# Substitutions in a nanobody directed at a PadR-family regulator

The target is a transcription regulator PadR N-terminal domain-containing protein from Actinomycetes.

Target sequence: MTEKPRFPASWQRAVLPLLLLDQLAAGPAHGYAIAKALESRGFDPFKGATLYPALAKLESSGAVSTTWEEGQGGPGRKVYELTSSGRAELADHKRLFSDFAKLAGS

Starting nanobody, numbered sequentially along the chain: QLQLVESGGGLVQAGGSLRLSCTASGSVYQMGWFRQGPGKEREFVAYIDLSVASTVYADSVKGRFTISRDNAKNTLYLQMNSLKSEDTAVYYCAALGADSLDWSVWGKGTRVTVSS

In silico complex, binder last:
Amino acid sequence: MTEKPRFPASWQRAVLPLLLLDQLAAGPAHGYAIAKALESRGFDPFKGATLYPALAKLESSGAVSTTWEEGQGGPGRKVYELTSSGRAELADHKRLFSDFAKLAGS
Amino acid sequence: QLQLVESGGGLVQAGGSLRLSCTASGSVYQMGWFRQGPGKEREFVAYIDLSVASTVYADSVKGRFTISRDNAKNTLYLQMNSLKSEDTAVYYCAALGADSLDWSVWGKGTRVTVSS
């Protein structure tokens, strides 16, 4: 069953970096798994053109590290994992988002 | 539809060099080179994240192979130096494009034969 979008797509794109950090707090994952986990939580399906640049930016800033996981008989995949810096950013940005929501919605 | 076309394969003597090319018909965000040798499973060779210019190489090719990009031609290269007989394989280019979340776009491959 497909659920209706609950929030504007532009809001979801704006907070995507926070969503990625939060999803990776549950453990390392490749991009397909991250996207499917976010979709199962009720967010809009993210396309590769949105997802991969956002992950690359987090890697570039040091919030996420990556390894190559070889496939068993397949091509393998890039696996993303939070760094200690990324965990700190997640905690801080969750608090900032809460404050932002109170300010914007008051 | 995103399409990938490899070229540059051929016959080369051990110790020689070849450069493979992969031209993409559209926007790509991550690309890789893979190979399948006779009687072997397909294996990873080299990977590039085009957004951050980060690269990963299989241990068997580190120091000998270099992945690079020509943005003007939307082309990915694999420079293969100091070739060995175990590098004999069909080499495939693969990509993650705008609409894909997994390795779903592959070239047809180009054959490299290294003679001793």

All structures and binding changes described here are computational predictions, not experimental observations.

## Trial 1: Val52 to Lys and Ala98 to Thr

Binder Val52 rests against target Ala56, while Ala98, in the binder's CDR3 loop, forms backbone hydrogen bonds with target Gly48 and Ala49. The predicted effect of the pair is a probable impairment. No reliable pose emerges, so contacts cannot explain the result, and the starting design remains the parent sequence.

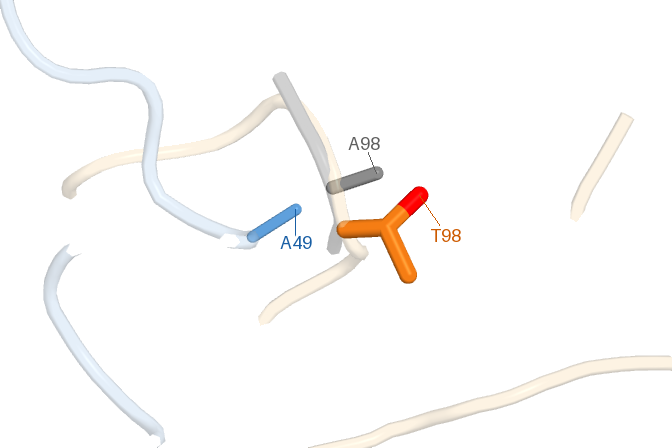
Ala98 to Thr beside target Ala49, with the old side chain gray, the new one orange and the target blue. These views use one predicted model apiece and draw its polar contacts as dashes; the text goes by what most predictions agree on, which may be fewer bonds.

## Trial 2: Ala98 to Glu and Leu101 to Val

Binder Ala98 pairs with the target backbone, and Leu101 contacts target Tyr32 and Ala35, its backbone hydrogen-bonded to Tyr52. Predicted affinity is about maintained, and the parent sequence stays. The hydrogen bonds persist, Glu98 packs against target Ala49, and Val101 adds packing with target Leu51 and Tyr52. Extra contacts evidently need not bring a gain.

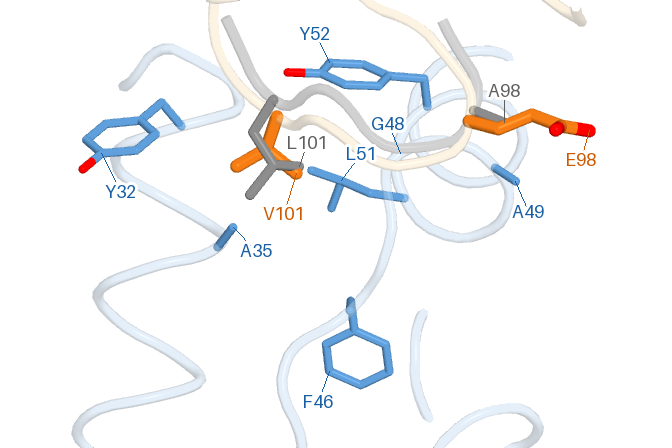
Leu101 to Val and Ala98 to Glu among target Tyr32, Ala35, Ala49, Leu51 and Tyr52.

## Trial 3: Leu101 to Val and Trp103 to Phe

Binder Leu101 lies against target Tyr32, while Trp103 touches target Trp68 and Pro75 and hydrogen-bonds to the Gly76 backbone. Modelled binding seems weaker than for the parent sequence. The pose is uncertain, but phenylalanine lacks the indole hydrogen-bond donor, a plausible cost.

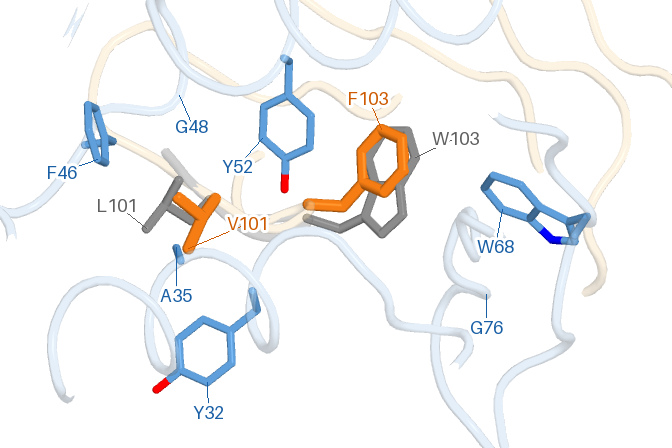
Leu101 to Val and Trp103 to Phe with target Tyr32, Tyr52, Trp68 and Gly76.

## Trial 4: Gln30 to Tyr and Ala98 to Ile

Binder Gln30 contacts target Tyr52 and hydrogen-bonds to Tyr80; binder Ala98 holds target Gly48 and Ala49. The computed verdict is detrimental. The variant cannot be placed confidently, though an aromatic ring may be unable to reproduce the glutamine's polar contact.

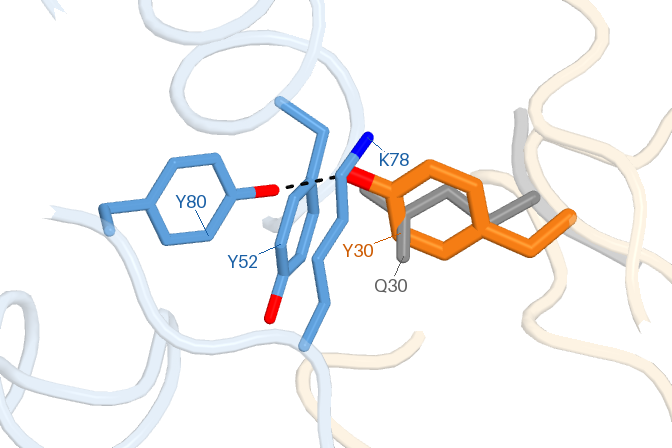
Gln30 to Tyr near target Tyr52, Lys78 and Tyr80.

## Trial 5: Leu96 to Met and Ala98 to Met

Binder Leu96 and Ala98 face one target helix, at Tyr52 and at Gly48 and Ala49 respectively. In this variant, the predicted association is weaker than in the parent sequence. No dependable structure results; two flexible methionines may define the loop's fit less well.

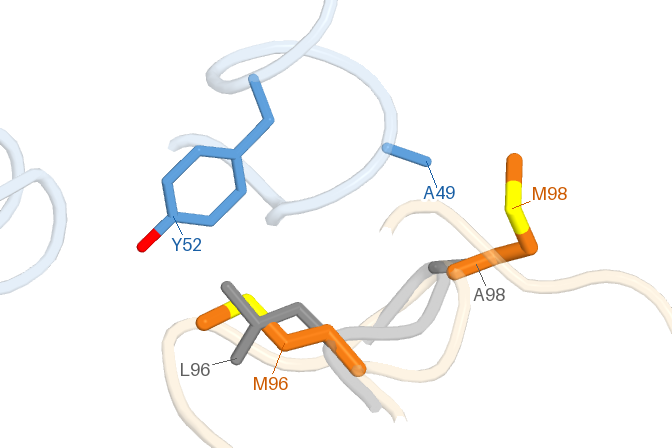
Leu96 to Met and Ala98 to Met beside target Ala49 and Tyr52.

## Trial 6: Gly97 to Leu and Asp99 to Tyr

Binder Gly97 grazes target Gly48, and Asp99 forms a salt bridge with target Lys47. The substitutions are predicted to render the nanobody a less potent binder. Its placement is unresolved, but both lost charge pairing and crowding at the former glycine are possible causes.

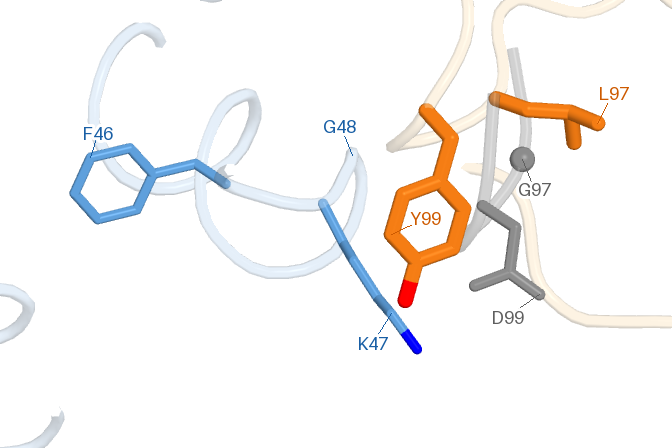
Gly97 to Leu and Asp99 to Tyr, laid onto the parent's pose, near target Phe46, Lys47 and Gly48.

## Trial 7: Ser54 to Ile and Ala98 to His

Ser54, in the binder's CDR2, only brushes target Glu59 and Lys78, while binder Ala98 bonds to the target backbone. The prediction is a probable impairment, with no trustworthy pose. Isoleucine may suit these charged neighbours poorly, or histidine may crowd the helix.

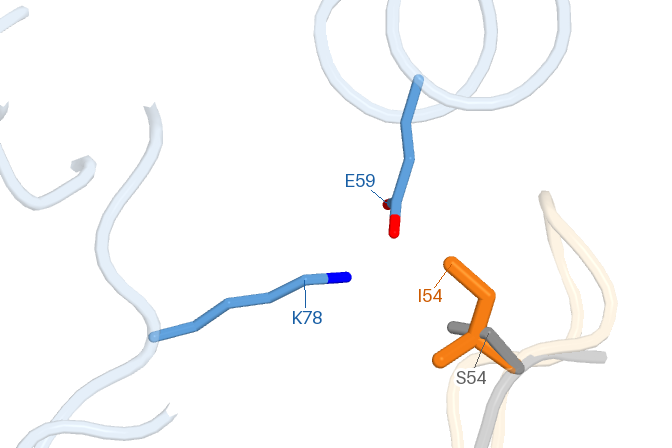
Ser54 to Ile, superimposed on the parent's pose, near target Glu59 and Lys78.

## Trial 8: Leu101 to Val and Trp103 to Leu

Binder Leu101 meets target Tyr32 and Ala35, and Trp103 meets target Trp68, Pro75 and Gly76. With both replaced, computed affinity worsens and the pose is unclear. Since Val101 is tolerated in trial 2, suspicion falls on losing the tryptophan's broad ring and hydrogen bond.

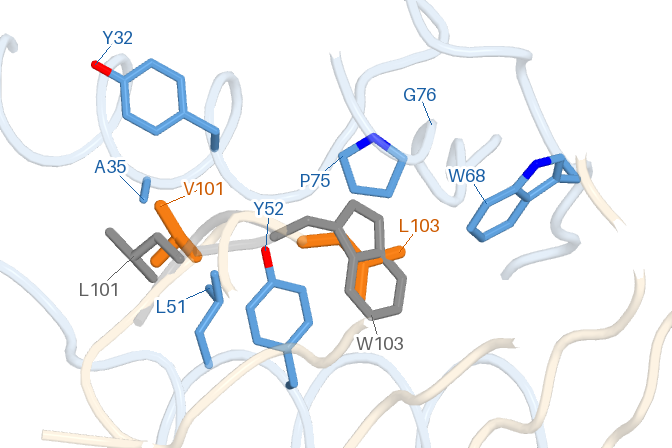
Leu101 to Val and Trp103 to Leu with target Tyr32, Ala35, Trp68, Pro75 and Gly76.

## Trial 9: Ser54 to Asp and Asp99 to Lys

Binder Ser54 lies just within reach of target Glu59 and Lys78, and Asp99 pairs with target Lys47. Predicted binding strength seems lower than for the parent sequence. Without a settled pose, repulsion is only a hypothesis: Lys99 could face target Lys47, and Asp54 target Glu59.

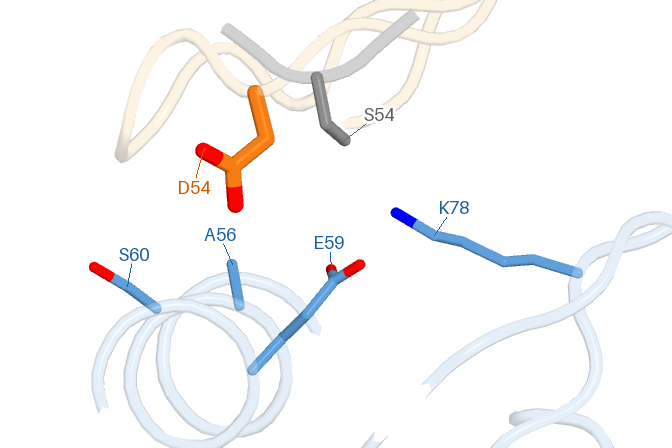
Ser54 to Asp among target Ala56, Glu59, Ser60 and Lys78.

## Trial 10: Asp49 to Trp and Leu101 to Met

Binder Asp49 forms a salt bridge with target Lys78, close to the like-charged Glu59; binder Leu101 touches target Tyr32 and Ala35. The modelled verdict is detrimental. The geometry is undetermined, but adding bulk and losing the bridge may outweigh any relief from repulsion.

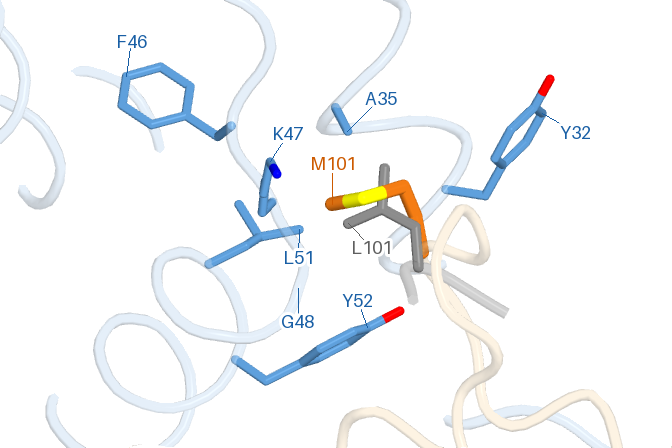
Leu101 to Met among target Tyr32, Ala35, Leu51 and Tyr52.

## Trial 11: Tyr47 to Glu and Asp99 to Gln

Binder Tyr47 lies on the target's strand residues Trp68 and Lys78, while Asp99 pairs with target Lys47. The variant is expected to hold the target more weakly than the parent sequence, still the starting design. No convincing pose is found; losing aromatic packing, the salt bridge or both could be responsible.

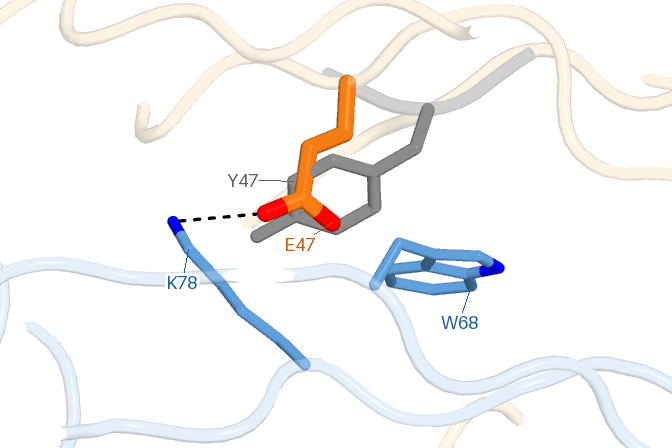
Tyr47 to Glu beside target Trp68 and Lys78.

## Trial 12: Leu96 to Ile and Leu101 to Val

Binder Leu96 contacts target Tyr52, and Leu101 contacts target Tyr32 and Ala35. Together the substitutions render predicted binding far stronger, and the variant becomes the parent sequence.

Ile96 retains target Tyr52, while Val101 additionally reaches target Lys47 and Leu51. Elsewhere, binder Tyr29 gains target Gly48 and Tyr52, and binder Val52 gains target Glu59. Two β-branched side chains may stiffen CDR3 and seat it more closely against the helices. Val101 brings no gain with its earlier partners, suggesting a role for Ile96 or the combination, but neither substitution is tested alone.

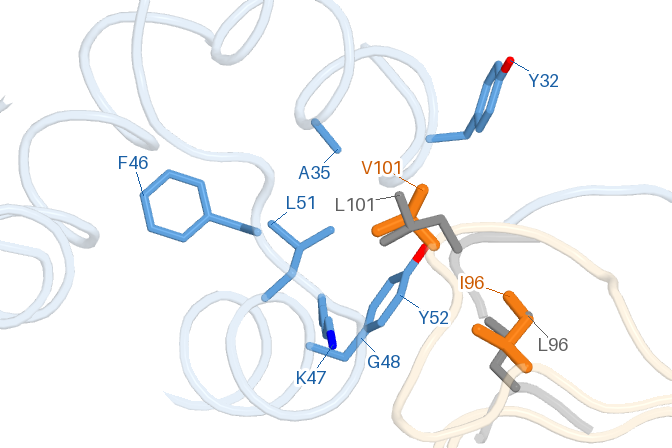
Leu96 to Ile and Leu101 to Val with target Tyr32, Ala35, Lys47, Leu51 and Tyr52.

## Trial 13: Tyr29 to Phe and Ser100 to Thr

Tyr29, in the binder's CDR1, covers target Gly48, Ala49, Tyr52 and Pro53, and binder Ser100 shares a backbone hydrogen bond with target Gly48. A large impairment is predicted, so neither change is kept. Both new residues preserve these contacts, and binder Val52 loses target Glu59, which hardly explains so large a decline.

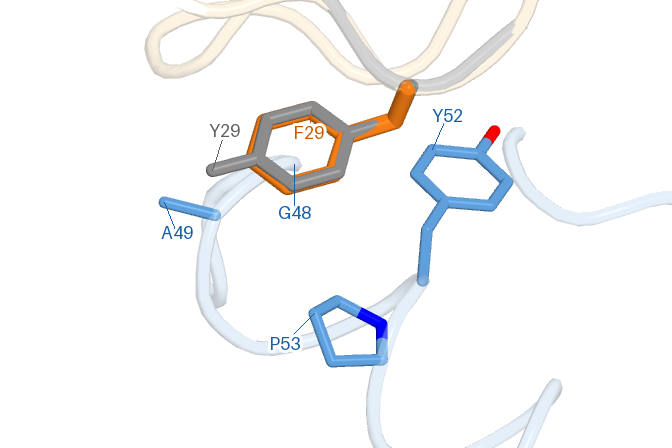
Tyr29 to Phe against target Gly48, Ala49, Tyr52 and Pro53.

## Trial 14: Tyr29 to Phe and Ala98 to Glu

Binder Tyr29 and Ala98 both meet target Gly48 and Ala49, through packing and backbone bonds respectively. Predicted affinity worsens. Their contacts survive and Glu98 adds packing with target Ala49, but binder Val101 loses target Lys47. Phe29 is shared with the previous trial, hinting that the tyrosine hydroxyl matters in a way the contacts do not show.

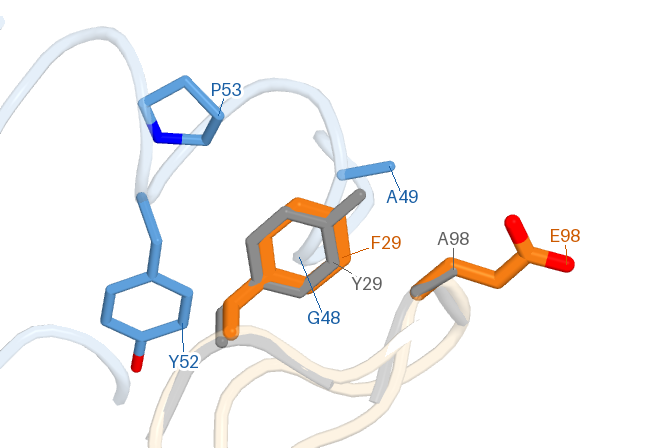
Tyr29 to Phe and Ala98 to Glu beside target Gly48, Ala49, Tyr52 and Pro53.

## Trial 15: Val56 to Tyr and Asp99 to Glu

Binder Val56 touches target Trp68, and Asp99 pairs with target Lys47. Modelled binding strength seems higher than for the parent sequence, which this variant replaces.

Tyr56 packs against target Thr67 and Trp68 and hydrogen-bonds to the side chain and backbone of Thr66. Binder Glu99 keeps the salt bridge, Ser54 gains a hydrogen bond to target Lys78, and Val52 loses target Glu59. The gain could reflect wider coverage of the strand, the longer acid's reach, or both.

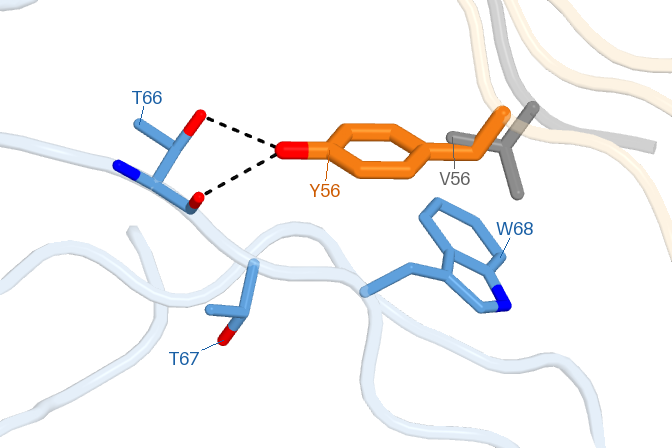
Val56 to Tyr alongside target Thr66, Thr67 and Trp68.

## Trial 16: Tyr29 to Ile and Trp103 to Phe

Binder Tyr29 spans the target helix from Gly48 to Pro53, while Trp103 touches target Pro75 and bonds to the Gly76 backbone. The computed verdict is strongly detrimental, and the parent sequence stands.

Ile29 reaches only target Ala49 and Tyr52, and Phe103 merely grazes target Trp68. Binder Ser54 and Tyr56 also lose some strand contacts. Shrinking both aromatic residues probably loosens the wider interface.

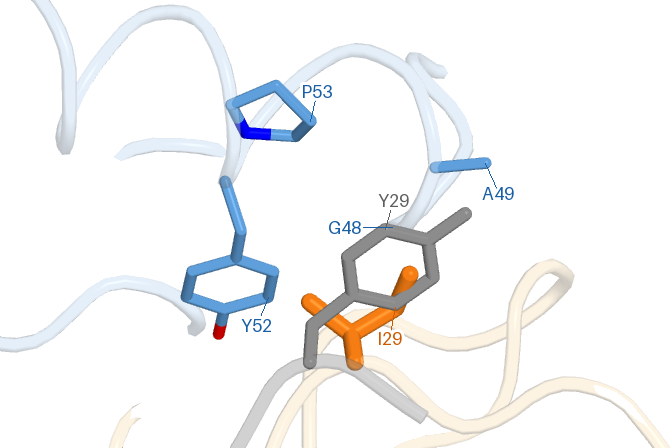
Tyr29 to Ile against target Gly48, Ala49, Tyr52 and Pro53.

## Trial 17: Ser51 to Leu and Tyr56 to Val

Binder Ser51 scarcely reaches target Ala56, while binder Tyr56 engages target Thr66, Thr67 and Trp68. In this variant, the predicted association is stronger than in the parent sequence, and both substitutions are kept.

Leu51 packs against target Tyr52, Pro53 and Ala56, and binder Val52 regains target Glu59. The restored Val56 touches only target Trp68, and binder Ser54 loses its hydrogen bond. Burying a nonpolar helix face plausibly outweighs the surrendered polar contacts, although the two effects are not separated.

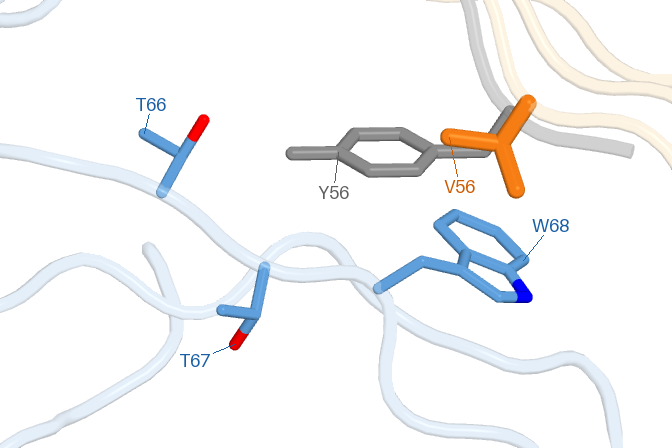
Tyr56 to Val alongside target Thr66, Thr67 and Trp68.

## Ser51 to Leu, Leu96 to Ile, Asp99 to Glu and Leu101 to Val combined

The trial 17 variant ranks best overall. It carries these four substitutions, has a confidently modelled interface, and is predicted to bind far better than the starting design.

Final sequence: QLQLVESGGGLVQAGGSLRLSCTASGSVYQMGWFRQGPGKEREFVAYIDLLVASTVYADSVKGRFTISRDNAKNTLYLQMNSLKSEDTAVYYCAAIGAESVDWSVWGKGTRVTVSS

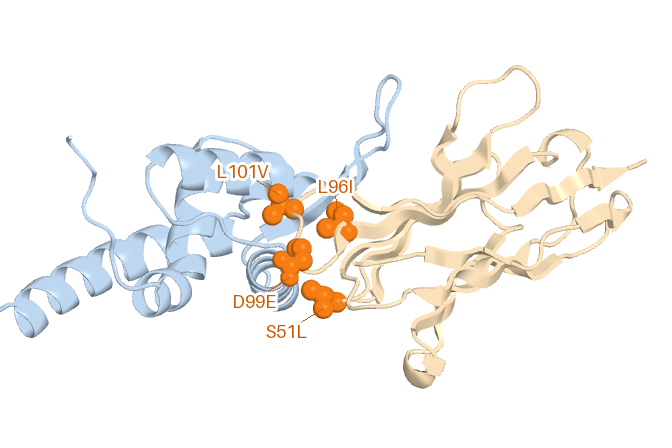
The final complex, with the target pale blue, the binder pale orange and side chains that differ from the start as orange spheres.

Against the target helices around Tyr52, the predictions favor closely fitting aliphatic side chains: binder Leu51 and the β-branched pair Ile96 and Val101. These are accompanied by binder Tyr29 and Gln30, and by backbone hydrogen bonds from Ala98 and Ser100 to the helix end at target Gly48.

Around target Trp68 and Pro75, they favor aromatic binder residues, including Tyr47 and especially Trp103, which also donates a hydrogen bond. Binder position 56 accommodates valine or tyrosine. Acids at binder positions 49, 99 and 102 complement target Lys78, Lys47 and Arg77 respectively.

The predictions disfavor variants that replace binder Tyr29 or Trp103 with smaller residues, remove the acid at 49 or 99, or, in most cases, enlarge Ala98. Because every trial pairs two substitutions, these preferences remain inferences, best supported where they recur with different partners.